# Reshaping a minibinder against a DUF7008 domain

The target was a DUF7008 domain-containing protein from Actinomycetes.

Target sequence: MIALQEELDWQVYRLYDLLADELTAPAEVVPELKLGERAFEIVLARRIAAGEAESEWFVRHRSTPITELPEHWPAEYRAVVEKRIAVIESNRSLALIERPECKRRWSTEG

Starting binder: QSIRDFIYPLLRILRFFKRNFSKGEYKKILKKTVSILRRMFPNYSSEDFKSFFEEAKKETDDSELVKELLKLL

The predicted pose of the binder on its target:
Amino acid sequence: MIALQEELDWQVYRLYDLLADELTAPAEVVPELKLGERAFEIVLARRIAAGEAESEWFVRHRSTPITELPEHWPAEYRAVVEKRIAVIESNRSLALIERPECKRRWSTEG
Amino acid sequence: QSIRDFIYPLLRILRFFKRNFSKGEYKKILKKTVSILRRMFPNYSSEDFKSFFEEAKKETDDSELVKELLKLL
Repeated sequence: MIALQEELDWQVYRLYDLLADELTAPAEVVPELKLGERAFEIVLARRIAAGEAESEWFVRHRSTPITELPEHWPAEYRAVVEKRIAVIESNRSLALIERPECKRRWSTEG
Repeated sequence: QSIRDFIYPLLRILRFFKRNFSKGEYKKILKKTVSILRRMFPNYSSEDFKSFFEEAKKETDDSELVKELLKLL
């Protein structure tokens, strides 16, 4: 479910022309994702580790921050995630929409 | 992919545009959303879309956004 939501968000960004290129991954290479493994969470974890941000996101969601992509992810999926991270760090609209406060659902789940 | 799974990403991006762009740009994005829905789900009628978004309205804390979209469907 986490991985499906991640792919849908990135598909929508292309549909609304927030991205020039398609940044979804083929279904056969999308791994099961754990809490903390979405692109915005990795960016957040890296910023916290660098002293550039503070957030209660990981405590609130009881998720484990990671700063490196898991080695067991398929290589094609890792490549897509690296591009997502780069876009979050360089594209103003993506930097805003991929903030933790924009990722809260209307319910407390997901 | 089902339309129900697609609704939440759409509502999230609409809220993003509502908060970060001018009223005029946001209204254009609402119309674009209708066009996207019709292209992605060509087998659904306007009544089908309305039914899905009426259901989603119960689950969102921004019912005014959903009401605005429903007016265009």

All structures and binding effects here are computed predictions, not laboratory measurements.

## Mutant 1

With p.Tyr8Asp + p.Phe16Leu + p.Ile36Tyr in the binder, computed binding went down sharply. The starting design remained the incumbent, the best design so far and the parent of the next mutant.

Originally, binder Tyr8 lay against target Arg105 and Trp106, Phe16 against target Ser93, Leu96 and Ile97, and Ile36 against target Leu15 and Tyr16. The mutant could not be placed reliably, so its contacts were unknown. Disturbing these separate patches together may have cost too much packing.

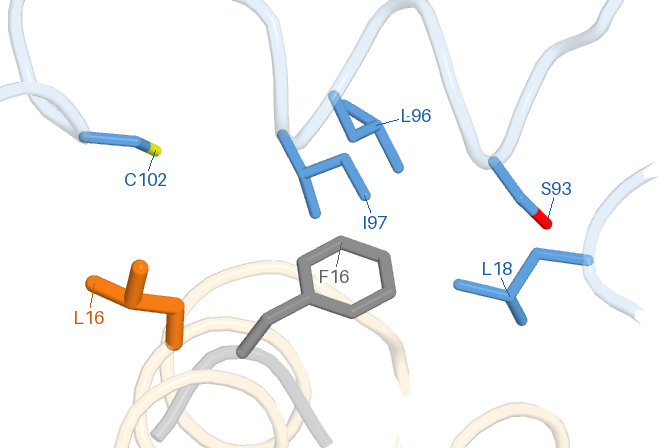
The p.Phe16Leu site, with the old side chain in gray, the new one in orange and target residues, including Ser93, Leu96 and Ile97, in blue. Only one of the repeated predictions is pictured each time, with dashes for its possible hydrogen bonds; the text goes by what most predictions agree on, which may be fewer bonds.

## Mutant 2

The combination p.Pro9Ile + p.Leu11Trp + p.Arg12Ile left computed binding about level and was not kept.

Binder Arg12 had formed salt bridges to target Asp9 and Glu98, plus hydrogen bonds; isoleucine merely rested against target Cys102 and Lys103. Binder Trp11 retained leucine's contact with target Trp106. New interactions may have offset the lost arginine: binder Ile9 met target Asp9, Val12 and Tyr13, and binder Asp5 paired with target Arg105.

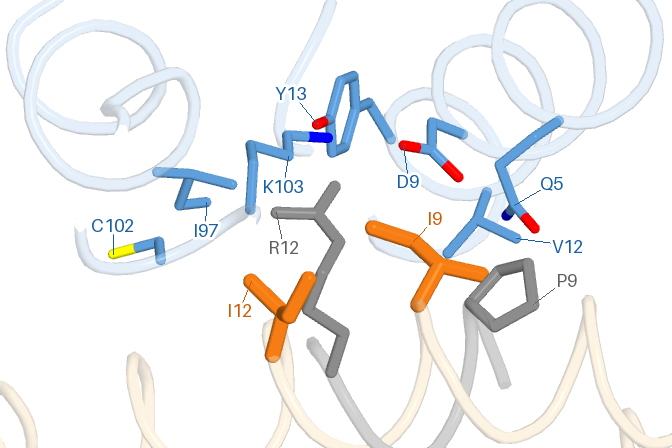
Substitutions p.Arg12Ile + p.Pro9Ile with target Asp9, Val12, Tyr13, Cys102 and Lys103.

## Mutant 3

The predicted effect of p.Pro9Thr was positive, and this mutant became the incumbent.

Threonine preserved proline's contact with target Leu8 and added a hydrogen bond to target Gln5. It also restored a backbone NH within the binder's first helix, which may have steadied it. The gain came even though binder Arg12 lost hydrogen bonds to target Tyr13 and the Ile97 backbone.

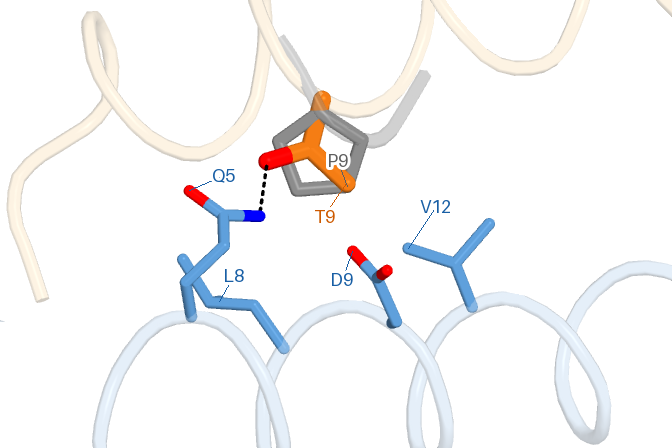
The p.Pro9Thr site beside target Gln5, Leu8, Asp9 and Val12.

## Mutant 4

The mutant carrying p.Leu11Met + p.Ile29Met + p.Ile36Val + p.Arg39Ser was expected to be a much weaker binder than the incumbent.

The methionines maintained the existing contacts with target Trp106 and Tyr16. In the binder's second helix, Val36 still reached target Leu15 but no longer Tyr16, and Ser39 gave up arginine's glancing contact with target Leu15. Thinner coverage of this patch was a plausible cause, though no substitution was tested alone.

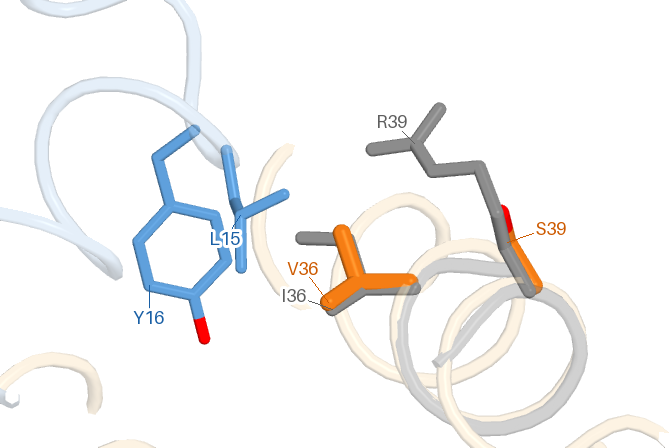
Substitutions p.Ile36Val + p.Arg39Ser near target Leu15 and Tyr16.

## Mutant 5

After p.Arg12Lys + p.Ile36Ala + p.Thr60Ser, computed binding fell steeply.

No dependable model of the complex emerged. In the incumbent, binder Arg12 paired with target Asp9, Ile36 covered target Leu15 and Tyr16, and the binder's loop residue Thr60 hydrogen-bonded to target Trp106. Lysine offers fewer hydrogen-bond donors than arginine, while alanine and serine remove packing surface, so each could have contributed.

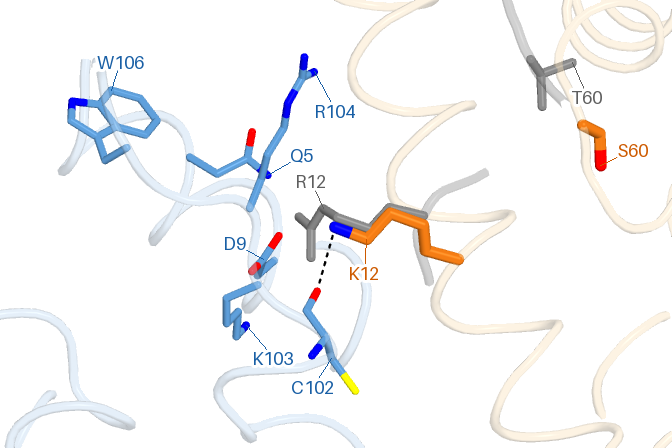
Substitutions p.Arg12Lys + p.Thr60Ser with target Asp9, Cys102, Lys103 and Trp106.

## Mutant 6

With p.Asp5Met + p.Leu10Ile + p.Ile13Val, computed binding went up, giving a new incumbent.

Binder Asp5 had only grazed target Leu8. Methionine stretched across target Met1, Leu4, Gln5 and Leu8, with a backbone hydrogen bond to Gln5. The binder also shifted: Ile10 sat more loosely on target Val12 and Tyr16, while position 13 kept target Tyr13 and traded Val12 and Ile97 for Tyr16 and Leu18. A nonpolar chain probably suited the target's leucines better than aspartate, but the gain belonged to the whole set.

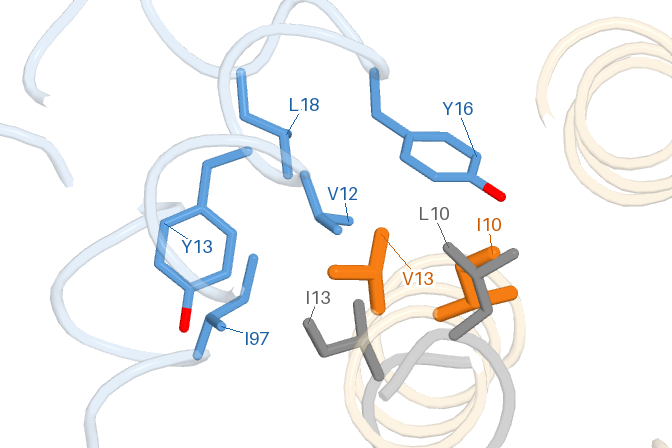
Substitutions p.Ile13Val + p.Leu10Ile among target Val12, Tyr13, Tyr16, Leu18 and Ile97.

## Mutant 7

Introducing p.Tyr8Phe + p.Arg19Glu + p.Met40Gln had an essentially neutral predicted effect, and the incumbent stayed.

Without its hydroxyl, binder residue 8 lost hydrogen bonds to the target backbone at Lys103 and Arg104 and leaned on target Arg105 instead. Possibly in compensation, binder Glu19 removed a positive charge near target Arg99, and binder Gln40 added a hydrogen bond to target Gln11 while still touching Leu15.

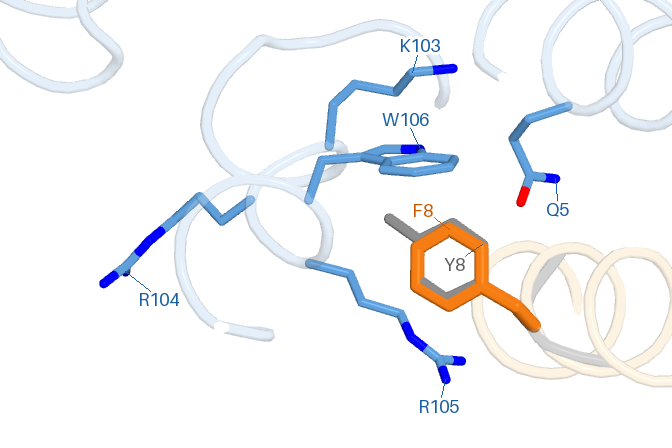
The p.Tyr8Phe site with target Gln5, Lys103, Arg104, Arg105 and Trp106.

## Mutant 8

The mutant with p.Ser2Ile + p.Phe6Met + p.Met40Glu + p.Glu59Lys was expected to be a stronger binder and took over as incumbent.

Binder Ile2 settled onto target Leu8, which serine had only brushed. Binder Met6 touched target Leu8 and Val12, where phenylalanine had touched Val12 and Leu15. Binder Glu40 stayed against target Leu15 and hydrogen-bonded to Gln11, while residue 59, in the binder's third helix, remained on target Trp106. Fuller burial of target Leu8 may have helped.

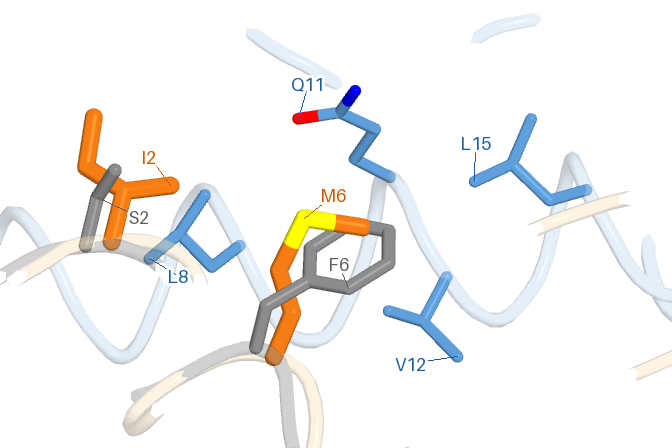
Substitutions p.Phe6Met + p.Ser2Ile facing target Leu8, Gln11, Val12 and Leu15.

## Mutant 9

For p.Glu40Trp + p.Lys59Ile + p.Thr60Val, the predicted effect was negative.

Binder Trp40 touched target Gln11 and Leu15 but lacked glutamate's hydrogen bond. Around target Trp106, binder Val60 made closer contact, whereas Ile59 loosened and Ala56 lost its hold. The new nonpolar contacts apparently did not repay those losses.

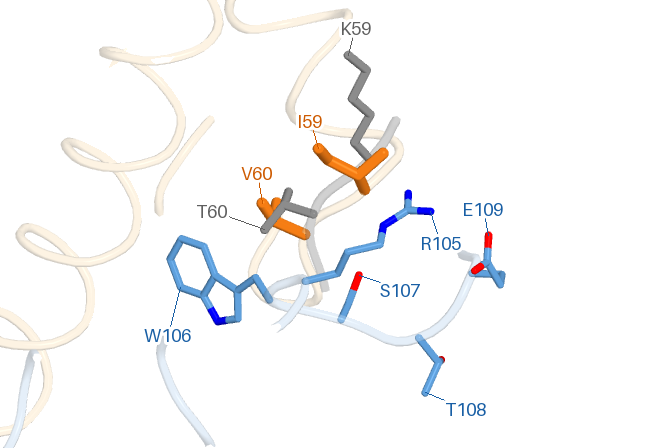
Substitutions p.Lys59Ile + p.Thr60Val by target Arg105, Trp106 and Ser107.

## Mutant 10

The reversion p.Met5Asp sent computed binding down.

Aspartate kept the backbone hydrogen bond to target Gln5 but lost methionine's packing against target Leu4 and Leu8. This isolated one substitution from mutant 6 and supported a contribution from Met5 itself, most likely through covering those leucines.

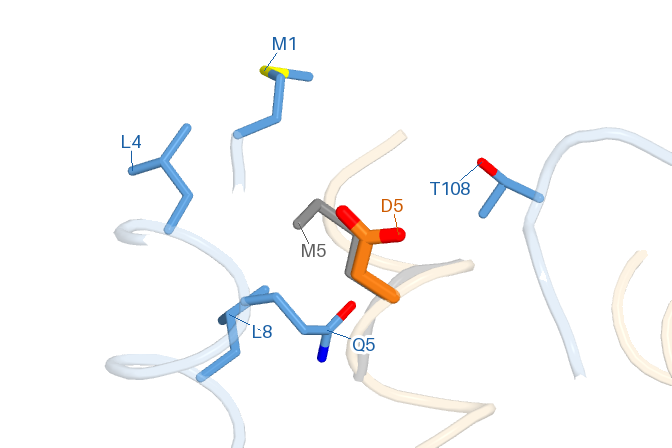
The p.Met5Asp site with target Met1, Leu4, Gln5 and Leu8.

## Mutant 11

Together, p.Arg12Trp + p.Val13Leu + p.Phe17Asp + p.Lys59Met had a strongly negative predicted effect.

Binder Trp12 lay against target Trp106, abandoning arginine's salt bridges to target Asp9 and Glu98 and its hydrogen bonds to Tyr13 and the Ile97 backbone. Binder Leu13 exchanged target Tyr13 for Ile97, Asp17 let go of target Leu18, and Met59 left target Trp106. Since mutant 2 had tolerated losing Arg12, the damage may have reflected the combined losses.

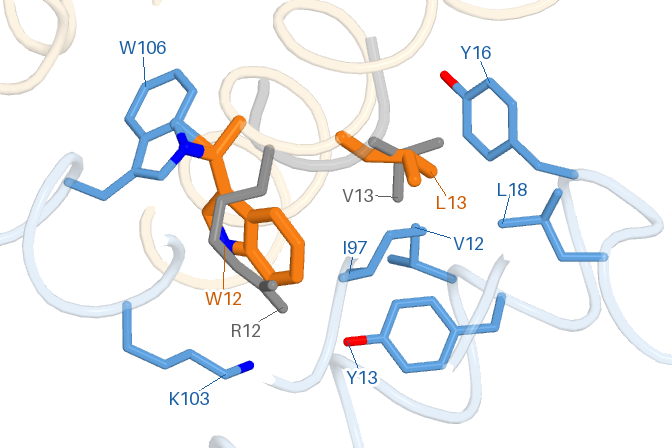
Substitutions p.Arg12Trp + p.Val13Leu with target Tyr13, Tyr16, Leu18, Ile97 and Trp106.

## Mutant 12

With p.Leu11Ile + p.Val13Pro + p.Glu40Thr + p.Thr60Asn, computed binding dropped far below the incumbent's.

Binder Val13 had nestled among target Tyr13, Tyr16 and Leu18; proline only skimmed target Val12 and Tyr16, and the binder moved. Binder Ile11 still met target Trp106, but Thr40 and Asn60 made no lasting contact. Proline inside the main binding helix may have distorted it.

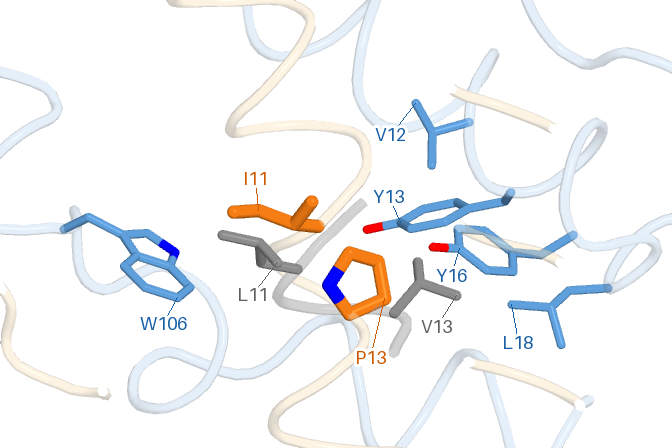
Substitutions p.Val13Pro + p.Leu11Ile near target Val12, Tyr13, Tyr16, Leu18 and Trp106.

## Mutant 13

The set p.Met6Ile + p.Ile10Lys + p.Phe16Ser was expected to make a far weaker binder.

In a shifted complex, binder Ile6 and Lys10 retained only faint contact with the target's Leu8, Val12 and Tyr16 surface. Binder Ser16 touched target Ile97 and Cys102, where phenylalanine had spanned Ser93, Leu96 and Ile97. Charged or small polar side chains were probably poor partners for these largely nonpolar patches.

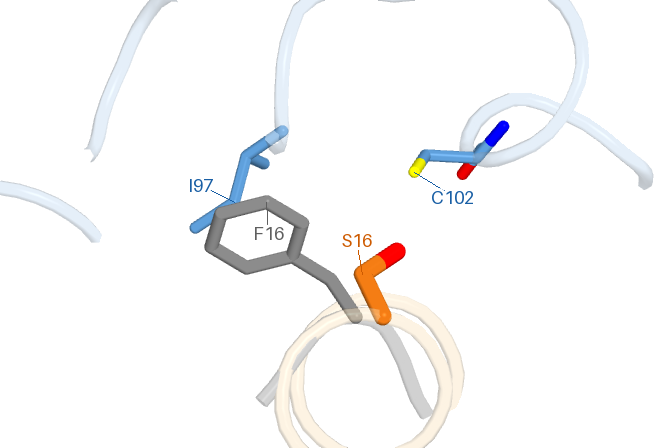
The p.Phe16Ser site with target Ile97 and Cys102, the old binder overlaid on the new pose.

## Mutant 14

Combining p.Ile10Leu + p.Phe17Leu + p.Thr33Ala + p.Ile36Val lowered computed binding greatly.

The substitutions surrounded target Tyr16. Binder Leu10 kept its contacts, and Leu17 switched from target Leu18 to Tyr16. Binder Ala33 could hydrogen-bond to that tyrosine only through its backbone, and Val36 fell short of it, as in mutant 4. The binder's Lys32 and Glu40 also lost their polar links to target Asp17 and Gln11. Small losses seemed to add up.

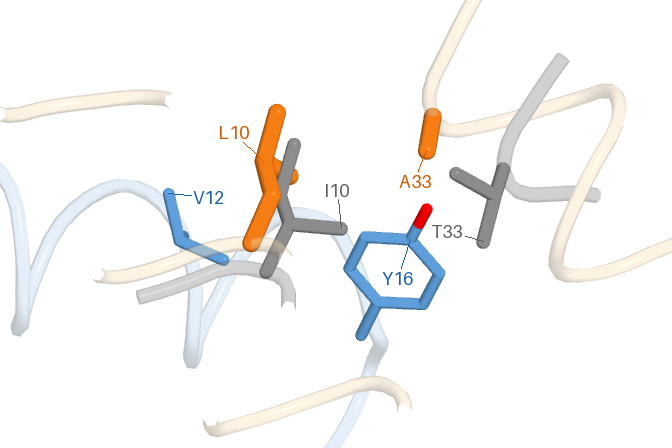
Substitutions p.Ile10Leu + p.Thr33Ala beside target Val12 and Tyr16.

## Mutant 15

On its own, p.Asn20Leu had a negative predicted effect.

Binder Asn20 had made only marginal contact with target Leu96, and leucine found no steady partner. Binder Leu14 and Phe17 actually gained contact with target Tyr16, so the contacts did not explain the decline.

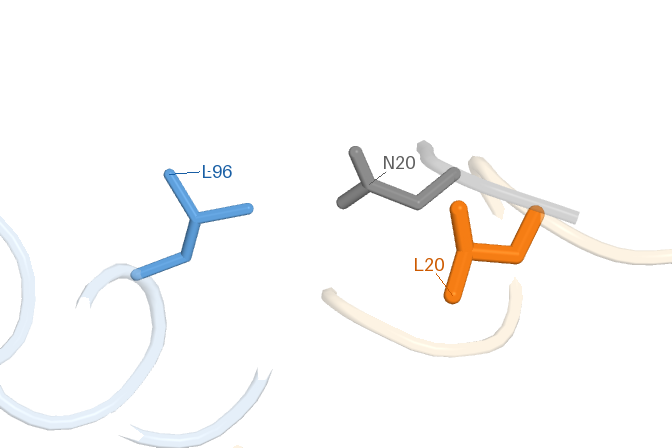
The p.Asn20Leu site and target Leu96.

## Mutant 16

After p.Ile10Phe + p.Val13Thr + p.Ile29Leu + p.Lys59Met, computed binding went down a long way.

Binder Phe10 and Leu29 kept their predecessors' partners. Binder Thr13 held target Tyr16 but lost Tyr13 and Leu18, and Met59 scarcely reached target Trp106. Binder Ile2 also slipped off target Leu8. Extra bulk at position 10 or a hydroxyl at position 13 may have disturbed the first helix's fit.

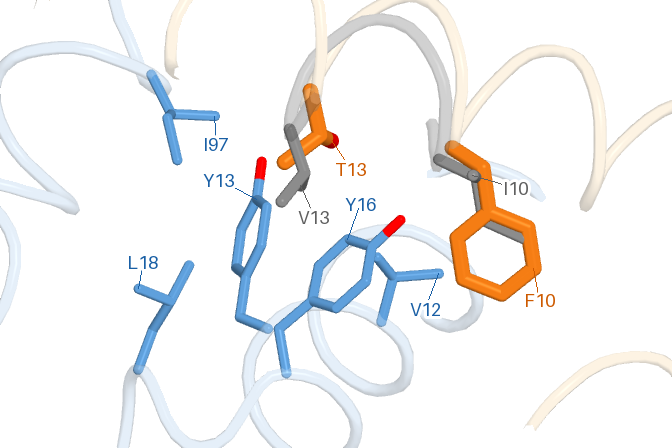
Substitutions p.Val13Thr + p.Ile10Phe among target Val12, Tyr13, Tyr16 and Leu18.

## Mutant 17

The mutant bearing p.Tyr8Phe + p.Val13Ile + p.Ser35Arg was expected to be a weaker binder.

Binder Phe8 lost tyrosine's hydrogen bonds to the target backbone and its packing against target Trp106. Binder Ile13 added target Val12 to valine's contacts, and position 35 remained off the interface. The missing hydroxyl may have mattered here because the possible compensations of mutant 7 were absent.

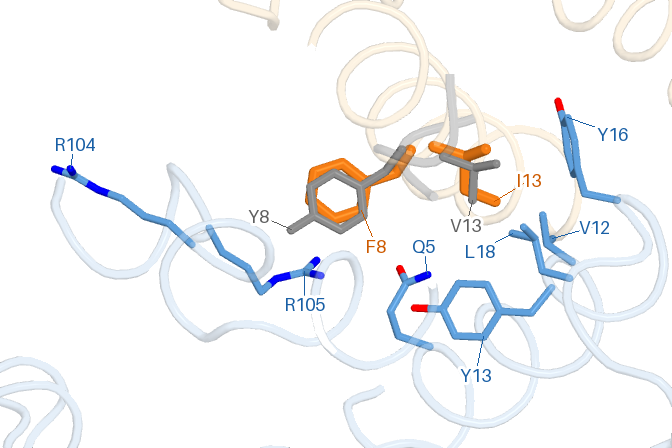
Substitutions p.Val13Ile + p.Tyr8Phe with target Gln5, Val12, Tyr13, Tyr16 and Leu18.

## The final design

Mutant 8 was the best overall, with computed binding far above the start. It carried p.Ser2Ile + p.Asp5Met + p.Phe6Met + p.Pro9Thr + p.Leu10Ile + p.Ile13Val + p.Met40Glu + p.Glu59Lys, and its interface was predicted with confidence.

Final binder: QIIRMMIYTILRVLRFFKRNFSKGEYKKILKKTVSILRREFPNYSSEDFKSFFEEAKKKTDDSELVKELLKLL

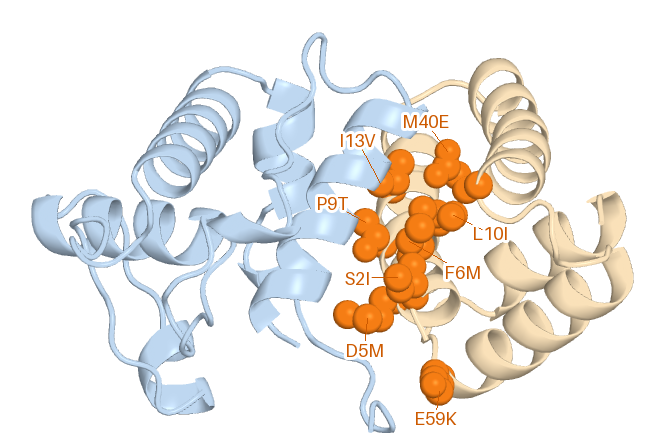
The final complex, with the target in pale blue, the binder in pale orange and side chains that differ from the start as orange spheres.

## What this target wants from a binder

The predictions favored a helix laying nonpolar side chains along target Leu4, Leu8, Val12, Tyr16 and Leu18, supplied here by binder Ile2, Met5, Met6, Ile10, Val13 and Phe17. Binder Phe16 covered target Leu96 and Ile97. The same helix carried polar partners: Thr9 for target Gln5 and Asp9, Arg12 for target Asp9 and Glu98, and Tyr8 for the target backbone at Lys103 and Arg104. Of these, binder Met5 and Thr9 had the most direct support, from single substitutions.

On the second helix, the favored design placed Ile29, Thr33 and Ile36 around target Tyr16, with Lys32 pairing with target Asp17 and Glu40 hydrogen-bonding to target Gln11. Binder Leu11, Ala56 and Lys59 offered aliphatic surface to target Trp106.

The predictions disfavored aspartate at binder position 5 and leucine at 20. With less certainty, because the substitutions came in groups, they also argued against proline or threonine at 13, charges at 10 or 17, and replacing Phe16 or Ile36.